# Varying a nanobody against a DUF3223 domain

The target was a DUF3223 domain-containing protein from Pseudomonadota.

Target sequence: MAKKVTVKSGTVYTTLGAAQAYFDALREGTAIEGKLSDPDRSDVLDIYHRYCQLDSWAGEVKDTVDVVAVWDNRQRGRGQYAQTKTFAVVSESGERSIFSIGKALAKIAV

Starting nanobody, numbered sequentially along the chain: DVQLQASGGGSVQAGGSLRLSCVASQNLDDFYAEGWYRQVPGSQRERVALIVNGDTLYAGSVEGRFTISRDNAKNSIYLQMNNLKPEDSAVYYCRAMGFGMYWGQGTQVTVSS

Folding the sequences together gives this model.
């Protein structure tokens, strides 16, 4: 039985794969330092907080108001670096937290 | 520079049908997702229907009544709207996502009771 993803805007992604494809397209279509607009902004914030609650993540940024696309300059084994585009939530105070939208979707799917 | 041109809006009585069209300035295979959104003045834009990876997805309020489709030969995305209700009245915007995010200018749908 395929798990579904429901988001705050009321959209039901009938499979995890459909949700991942949509939010992948959203991420790749968002300019670096570009902010999401509603309904995407509120959906991604909802996904982030649900993911943090399910994973008991102590580093959860509270009072989030925006989502931006940023470069994640993580090291790729053997000392190499690659830039990947990712989402960061942004608090009212400007605190940012990068998270994996794909892992978040997988965690909240039911 | 991608352009989306939406059309097909109009006024209909409740229970009626309309078909919205959105013509893209380039091949639809260049996009990863396409969709229709709607907005009532004073409210946030609502996602109505999506095509993603060949899958079609709908808002619960329109499922069974609306159908999204593509015609690659015409670079067009359609929204067939059946059994229209007054609460479906809004400006409808098409959207495509690929290397960037692109919106049509919107087309008004008005459903009277």
């Amino acid at each position: 039985m395929a798990k579904k993803v429901t988001v705050k805007s009321g959209t039901v992604y009938t499979t995890l794969g459909a949700a991942q494809a949509y939010f992948d397209a959203l991420r790749e279509g968002t300019a670096i330092e570009g902010k999401l607009s509603d309904p995407d902004r509120s959906d991604v914030l909802d996904i982030y907080h649900r993911y943090c609650q399910l994973d008991s993540w102590a580093g959860e940024v509270k009072d989030t108001v925006d989502v931006v696309a940023v470069w994640d300059n993580r090291q790729r084994g053997r000392g190499q670096y690659a830039q990947t585009k990712t989402f960061a939530v942004v608090s009212e105070s400007g605190e940012r937290s990068i998270f994996s939208i794909g892992k978040a979707l997988a965690k909240i799917a039911v | 520079d991608v352009q989306l041109q939406a059309s097909g809006g109009g006024s209909v009585q409740a229970g009626g049908s309309l078909r919205l069209s959105c013509v893209a300035s380039q091949n639809l295979d260049d996009f990863y997702a396409e969709g229709w959104y709607r907005q009532v003045p004073g409210s946030q834009r609502e996602r109505v229907a999506l095509i993603v990876n060949g899958d079609t997805l709908y808002a619960g309020s329109v499922e069974g009544r609306f159908t999204i489709s593509r015609d690659n030969a015409k670079n067009s995305i359609y929204l067939q709207m059946n059994n229209l209700k007054p609460e479906d009245s809004a400006v409808y915007y098409c959207r495509a996502m690929g290397f960037g995010m692109y919106w049509g200018q919107g087309t008004q749908v008005t459903v009277s009771s």

All structures, and the effect of every swap on binding, were inferred from computational predictions rather than measured.

## 1. M101I

If M101I was introduced, the predicted verdict for binding was improvement, and this variant became the parent sequence. In CDR3, methionine had rested against target loop residues G29 and T30, whereas isoleucine kept only G29. The contacts alone did not explain the gain, although a shorter, branched side chain may cost less to hold in place.

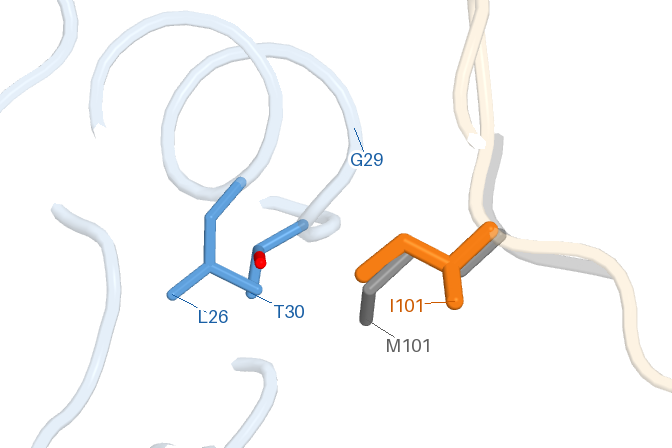
M101I beside target L26, G29 and T30, with the old side chain gray, the new one orange and the target's residues blue. In every panel, a dashed line is a polar contact in that particular model; the text counts only contacts that most of the models share.

## 2. G98M/I101N

As long as G98M/I101N was included, the binder was predicted to fall far short of the parent sequence. Both swaps lay in CDR3. N101 traded packing on target G29 for a hydrogen bond to its backbone, and M98 only grazed target A25. Binder Y32 settled onto A25, while binder N53 left target A21. The hydrogen bond may have been poor compensation for nonpolar packing, but either swap could have been responsible.

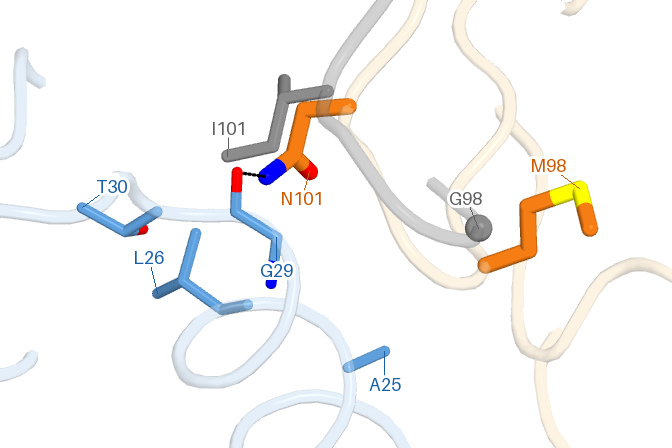
I101N and G98M near target A25, L26, G29 and T30.

## 3. A33S/V52T/I101T

With A33S/V52T/I101T introduced, predicted affinity fell sharply, and the binder could no longer be placed reliably. In the parent sequence, A33 in CDR1 had brushed target Y22, V52 in CDR2 had packed on target A21 and Y22, and I101 on target G29. Each swap put a hydroxyl at a nonpolar contact, so the cost of stripping away water may have added up.

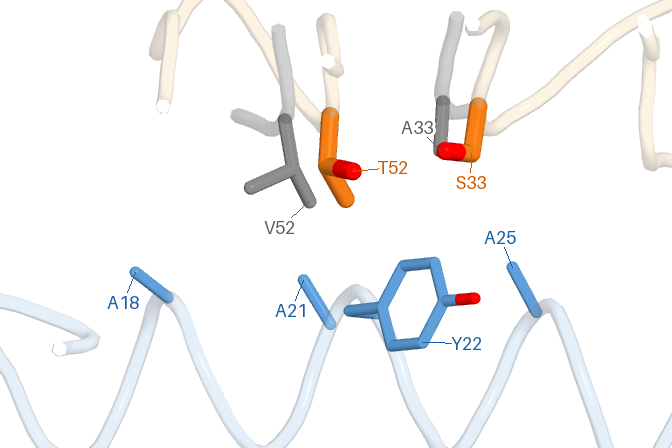
V52T and A33S with target A18, A21, Y22 and A25.

## 4. L57T

If L57T was made, modelled binding was impaired. The CDR2 leucine had lain against target Y13 and T14, while threonine packed on target T11 instead, and binder N53 lost target A21. As a lone swap, this suggested that position 57 needed enough nonpolar reach to cover the Y13 ring.

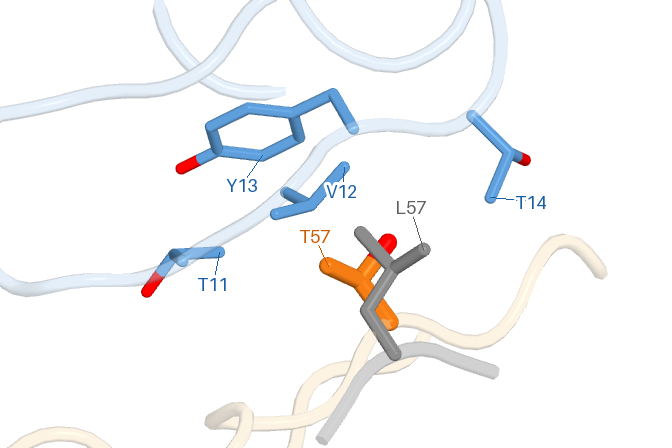
L57T alongside target T11, V12, Y13 and T14.

## 5. D55R/R95Y

Carrying D55R/R95Y, the binder was expected to underperform the parent sequence badly, and no dependable complex emerged. D55 in CDR2 had only skimmed target T14, T15 and A18. R95 in CDR3, however, had hydrogen-bonded to target Y22 and formed a salt bridge with target D40. Tyrosine cannot supply that positive charge, which made R95Y the likelier cause.

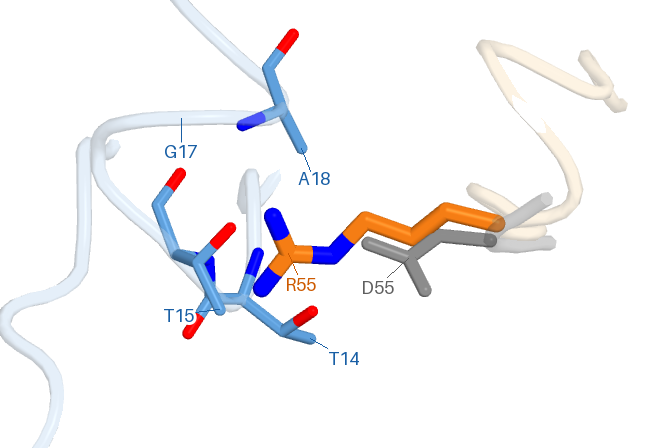
D55R near target T14, T15, G17 and A18, with the variant laid onto the earlier design's pose.

## 6. Y32K/G100S

With Y32K/G100S in place, predicted affinity rose, and both swaps joined the parent sequence. In CDR1, Y32 had by then been making only glancing contact with target A25, whereas K32 packed against it, presumably through its aliphatic stem. In CDR3, S100 grazed target G29 just as glycine had. The visible change was at position 32, but the two swaps could not be credited separately.

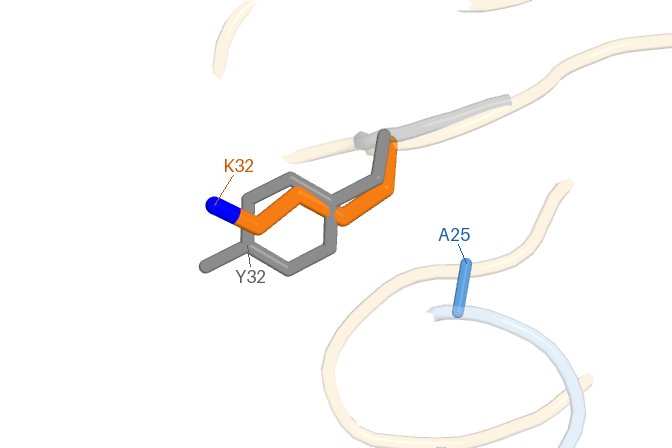
Y32K next to target A25.

## 7. K32L/L50W/D55H

If K32L/L50W/D55H was introduced, the computed verdict was severe impairment. L32 still packed on target A25, and H55 now rested on target A18. In CDR2, L50 had spanned target Y13 and Y22, but W50 retained only Y22, on which binder R47 now also packed. The indole may have been too bulky to sit between the tyrosines, though this was not tested alone.

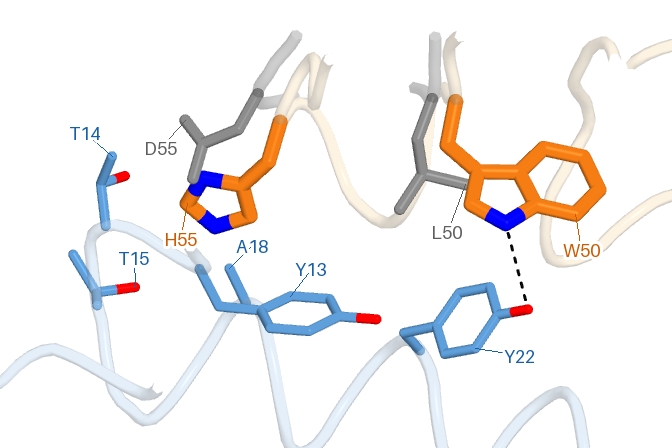
L50W and D55H among target Y13, T14, T15, A18 and Y22.

## 8. F99P

With F99P included, the binder was predicted to track the parent sequence closely, and the swap was not kept. Phenylalanine and proline both merely brushed target E28 and G29. This CDR3 position apparently needed no aromatic ring and could accept a constrained backbone.

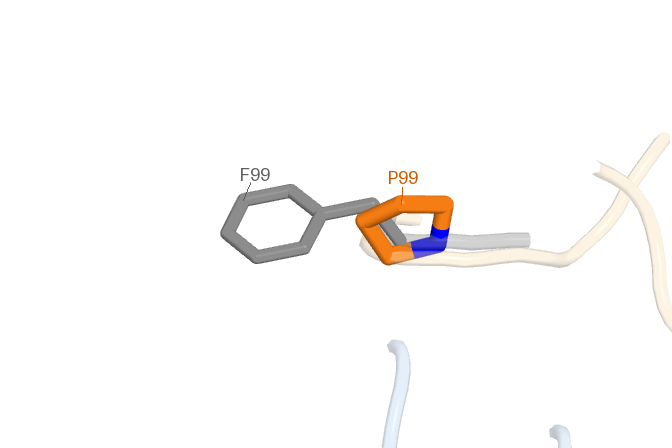
F99P, with no target residue close enough to be drawn.

## 9. L57N/G98K/S100Y

Once L57N/G98K/S100Y was introduced, modelled affinity dropped steeply. Where L57 had packed on target Y13, asparagine only skimmed target T11 through T14. K98 found no lasting partner, and Y100 stayed at the fringe of target G29. Binder V52 gained target A18, and binder N53 lost target A21. Uncovering Y13 echoed L57T, although the CDR3 swaps may have deepened the loss.

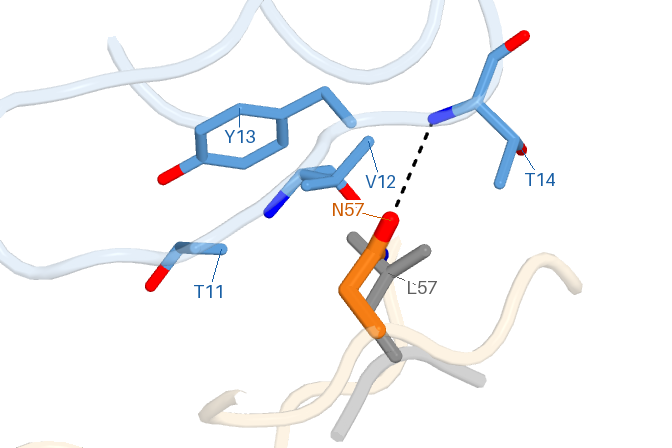
L57N alongside target T11, V12, Y13 and T14.

## 10. D55E/R95I/S100G

If D55E/R95I/S100G was made, predicted binding suffered heavily. The longer E55 reached target T14 and T15 with hydrogen bonds, binder R47 packed on target Y22, and G100 still grazed target G29. But I95 held no stable contact, giving up the arginine's links to target Y22 and D40. This second failure without R95 suggested that new hydrogen bonds at the edge could not replace its salt bridge.

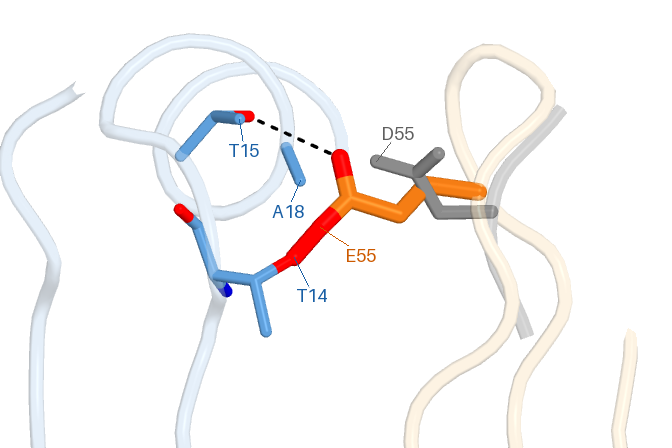
D55E beside target T14, T15 and A18.

## 11. L50V/M97F

As long as L50V/M97F was present, the binder was expected to keep pace with the parent sequence, which stayed unchanged. V50 held target Y22 but lost Y13, while F97 in CDR3 covered target Y22, A25 and L26, as methionine had. Binder R47, D55 and I101 picked up target Y22, A18 and L26, respectively, and binder K32 left A25. Either both hydrophobic swaps were tolerated or their effects cancelled.

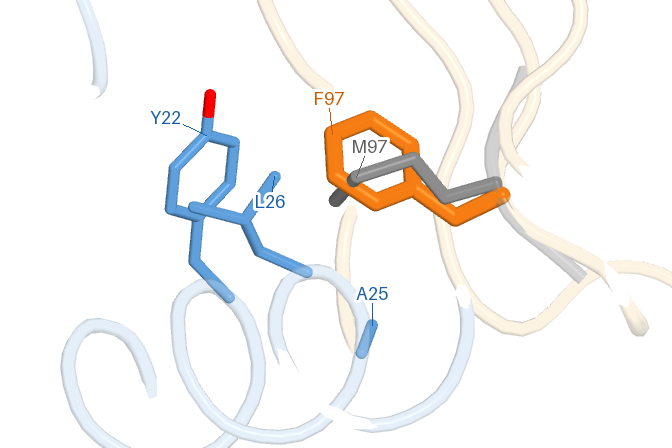
M97F against target Y22, A25 and L26.

## 12. V52F

With V52F introduced, computed affinity fell. Phenylalanine packed on target A21 and Y22 as valine had, but the binder's framework contacts shifted. Y37 lost its hydrogen bond to Y22, and R47 lost its bond to target S9 and its packing on target P39. New hydrogen bonds from Q44 to target S42 and from R47 to target Y13 did not make up for it. The larger ring probably nudged the binder out of its seat.

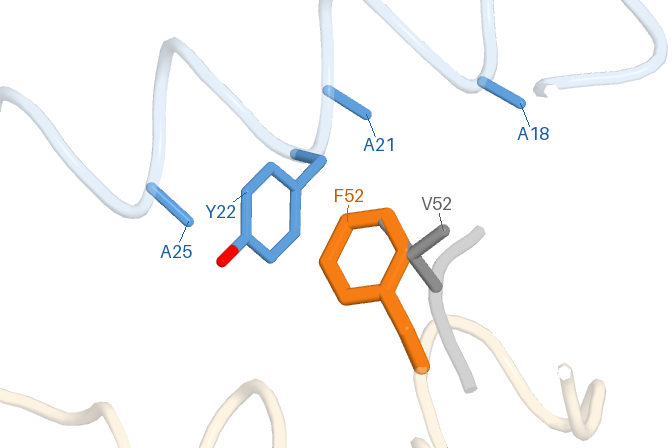
V52F with target A18, A21, Y22 and A25.

## 13. F99Y

If F99Y was introduced, the prediction for binding was essentially no change, and the parent sequence stood. Tyrosine made the same marginal contact with target E28 and G29, and its hydroxyl found no partner there. Together with F99P, this marked position 99 as peripheral.

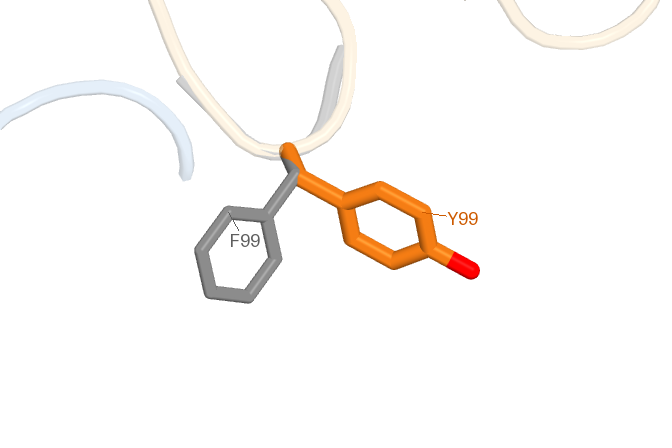
F99Y, with no target residue near enough to appear.

## 14. L57F/G98L

Bearing L57F/G98L, the binder was predicted to run level with the parent sequence, so neither swap was adopted here. F57 kept target Y13 and extended to target A18, while binder N53 lost target A21. L98 only brushed target G29, as glycine had. Unlike threonine or asparagine, the ring preserved the Y13 packing, and position 98 evidently could accept a side chain.

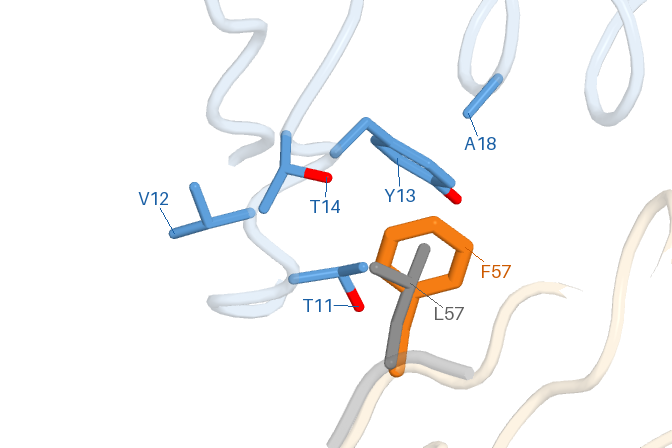
L57F beside target T11, V12, Y13, T14 and A18.

## 15. V52R/M97Y/S100L

With V52R/M97Y/S100L in place, predicted affinity plunged, and the binder's placement became uncertain. V52 had packed on target A21 and Y22, M97 on target Y22, A25 and L26, and S100 had only grazed target G29. Forcing a long, charged arginine into the valine's snug site was a plausible cause, although the hydroxyl of Y97 may also have suited its nonpolar patch poorly.

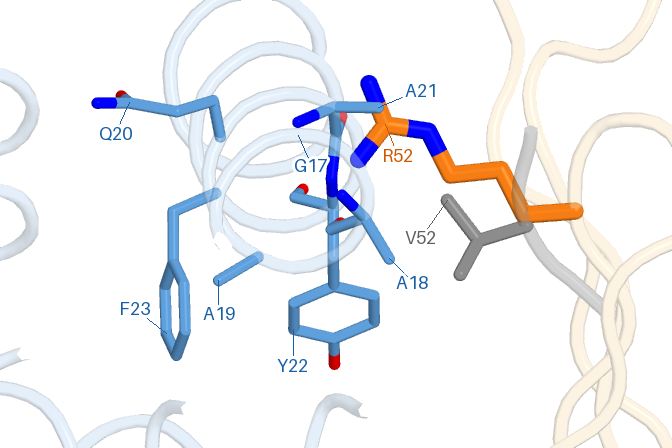
V52R by target residues G17 through F23, with the variant laid onto the earlier design's pose.

## 16. L50G/G98I

If L50G/G98I was included, the modelled verdict was a large impairment. Glycine gave up the leucine's packing on target Y13 and Y22, I98 made no persistent contact, and binder R47 lost its hydrogen bond to target S9. Removing the side chain at 50 probably left a hollow beside the tyrosines, although a branched residue at 98 might also have strained CDR3.

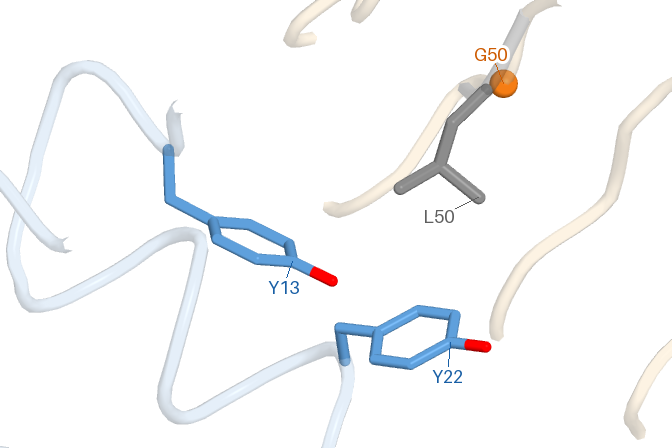
L50G beside target Y13 and Y22.

## 17. N53L

With N53L included, the binder was expected to match the parent sequence, and the swap was left behind. At this CDR2 position, leucine packed on target A21 just as asparagine had. The contact seemed indifferent to polarity, suggesting that it contributed little.

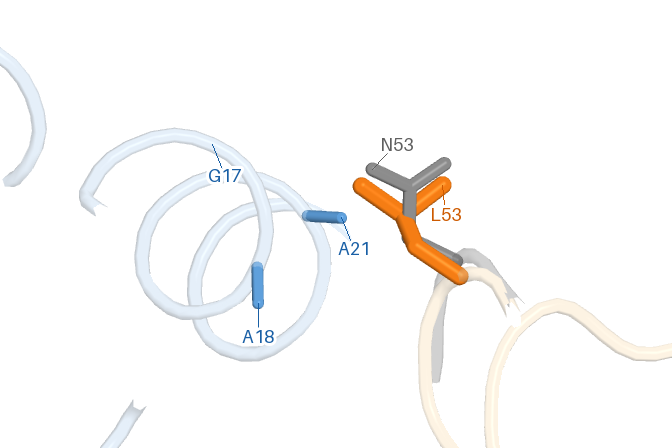
N53L near target G17, A18 and A21.

## 18. N53G/L57F/M97I

With N53G/L57F/M97I introduced, predicted affinity rose, and all three swaps were kept. G53 let go of target A21, but F57 spread from target Y13 onto T14 and A18, and I97 preserved the packing on target Y22, A25 and L26. Binder A33 closed onto Y22, while binder Y37 lost its hydrogen bond to it. Glycine may have eased the CDR2 turn and isoleucine fitted more snugly, but no swap was isolated, and L57F had brought no gain alongside G98L.

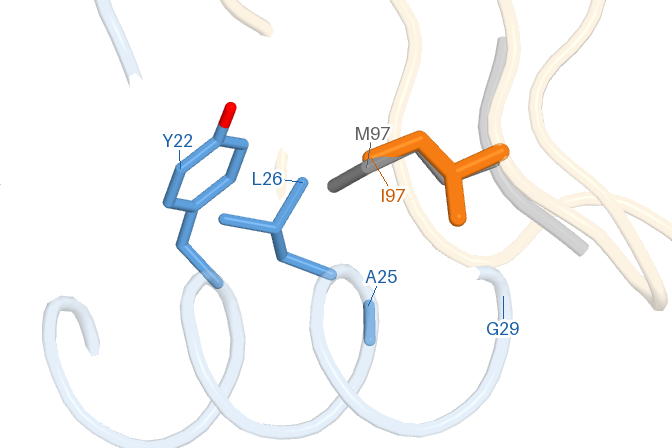
M97I against target Y22, A25, L26 and G29.

## The resulting design

That variant was the best overall. It carried Y32K/N53G/L57F/M97I/G100S/M101I, had a confidently modelled interface and was predicted to bind far better than the starting nanobody.

Final sequence: DVQLQASGGGSVQAGGSLRLSCVASQNLDDFKAEGWYRQVPGSQRERVALIVGGDTFYAGSVEGRFTISRDNAKNSIYLQMNNLKPEDSAVYYCRAIGFSIYWGQGTQVTVSS

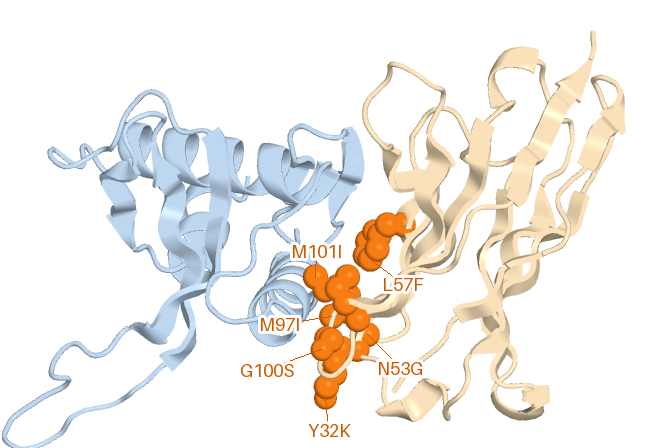
The whole final complex, with the target pale blue, the binder pale orange and the side chains that differ from the start as orange spheres.

## What this target wanted from a binder

The predictions favored nonpolar cover for the target helix around Y22. Binder A33, L50, V52 and I97 surrounded that tyrosine, with I97 extending to target A25 and L26. Position 52 did best with a small aliphatic side chain, and position 50 with a moderate one. At the flanks, position 57 favored leucine or phenylalanine over target Y13, and K32 lay against A25. Isoleucine suited position 101, where it packed on target G29 and finally shared a backbone hydrogen bond with it.

The models also favored positive charge facing the target's aspartates. Binder R95 paired with D40 and hydrogen-bonded to Y22. Framework R47, never varied, formed salt bridges with D40 and D43 and hydrogen bonds to target S9, T11 and Y22. Nearby, binder Y37 packed on target P39, and binder Q44 hydrogen-bonded to target D38.

Binder positions 53 and 99 were forgiving. The predictions argued against a bulky residue at 52 or a short polar one at 57 and, from combined swaps only, against losing R95, placing glycine or tryptophan at 50, or making 52 or 101 polar.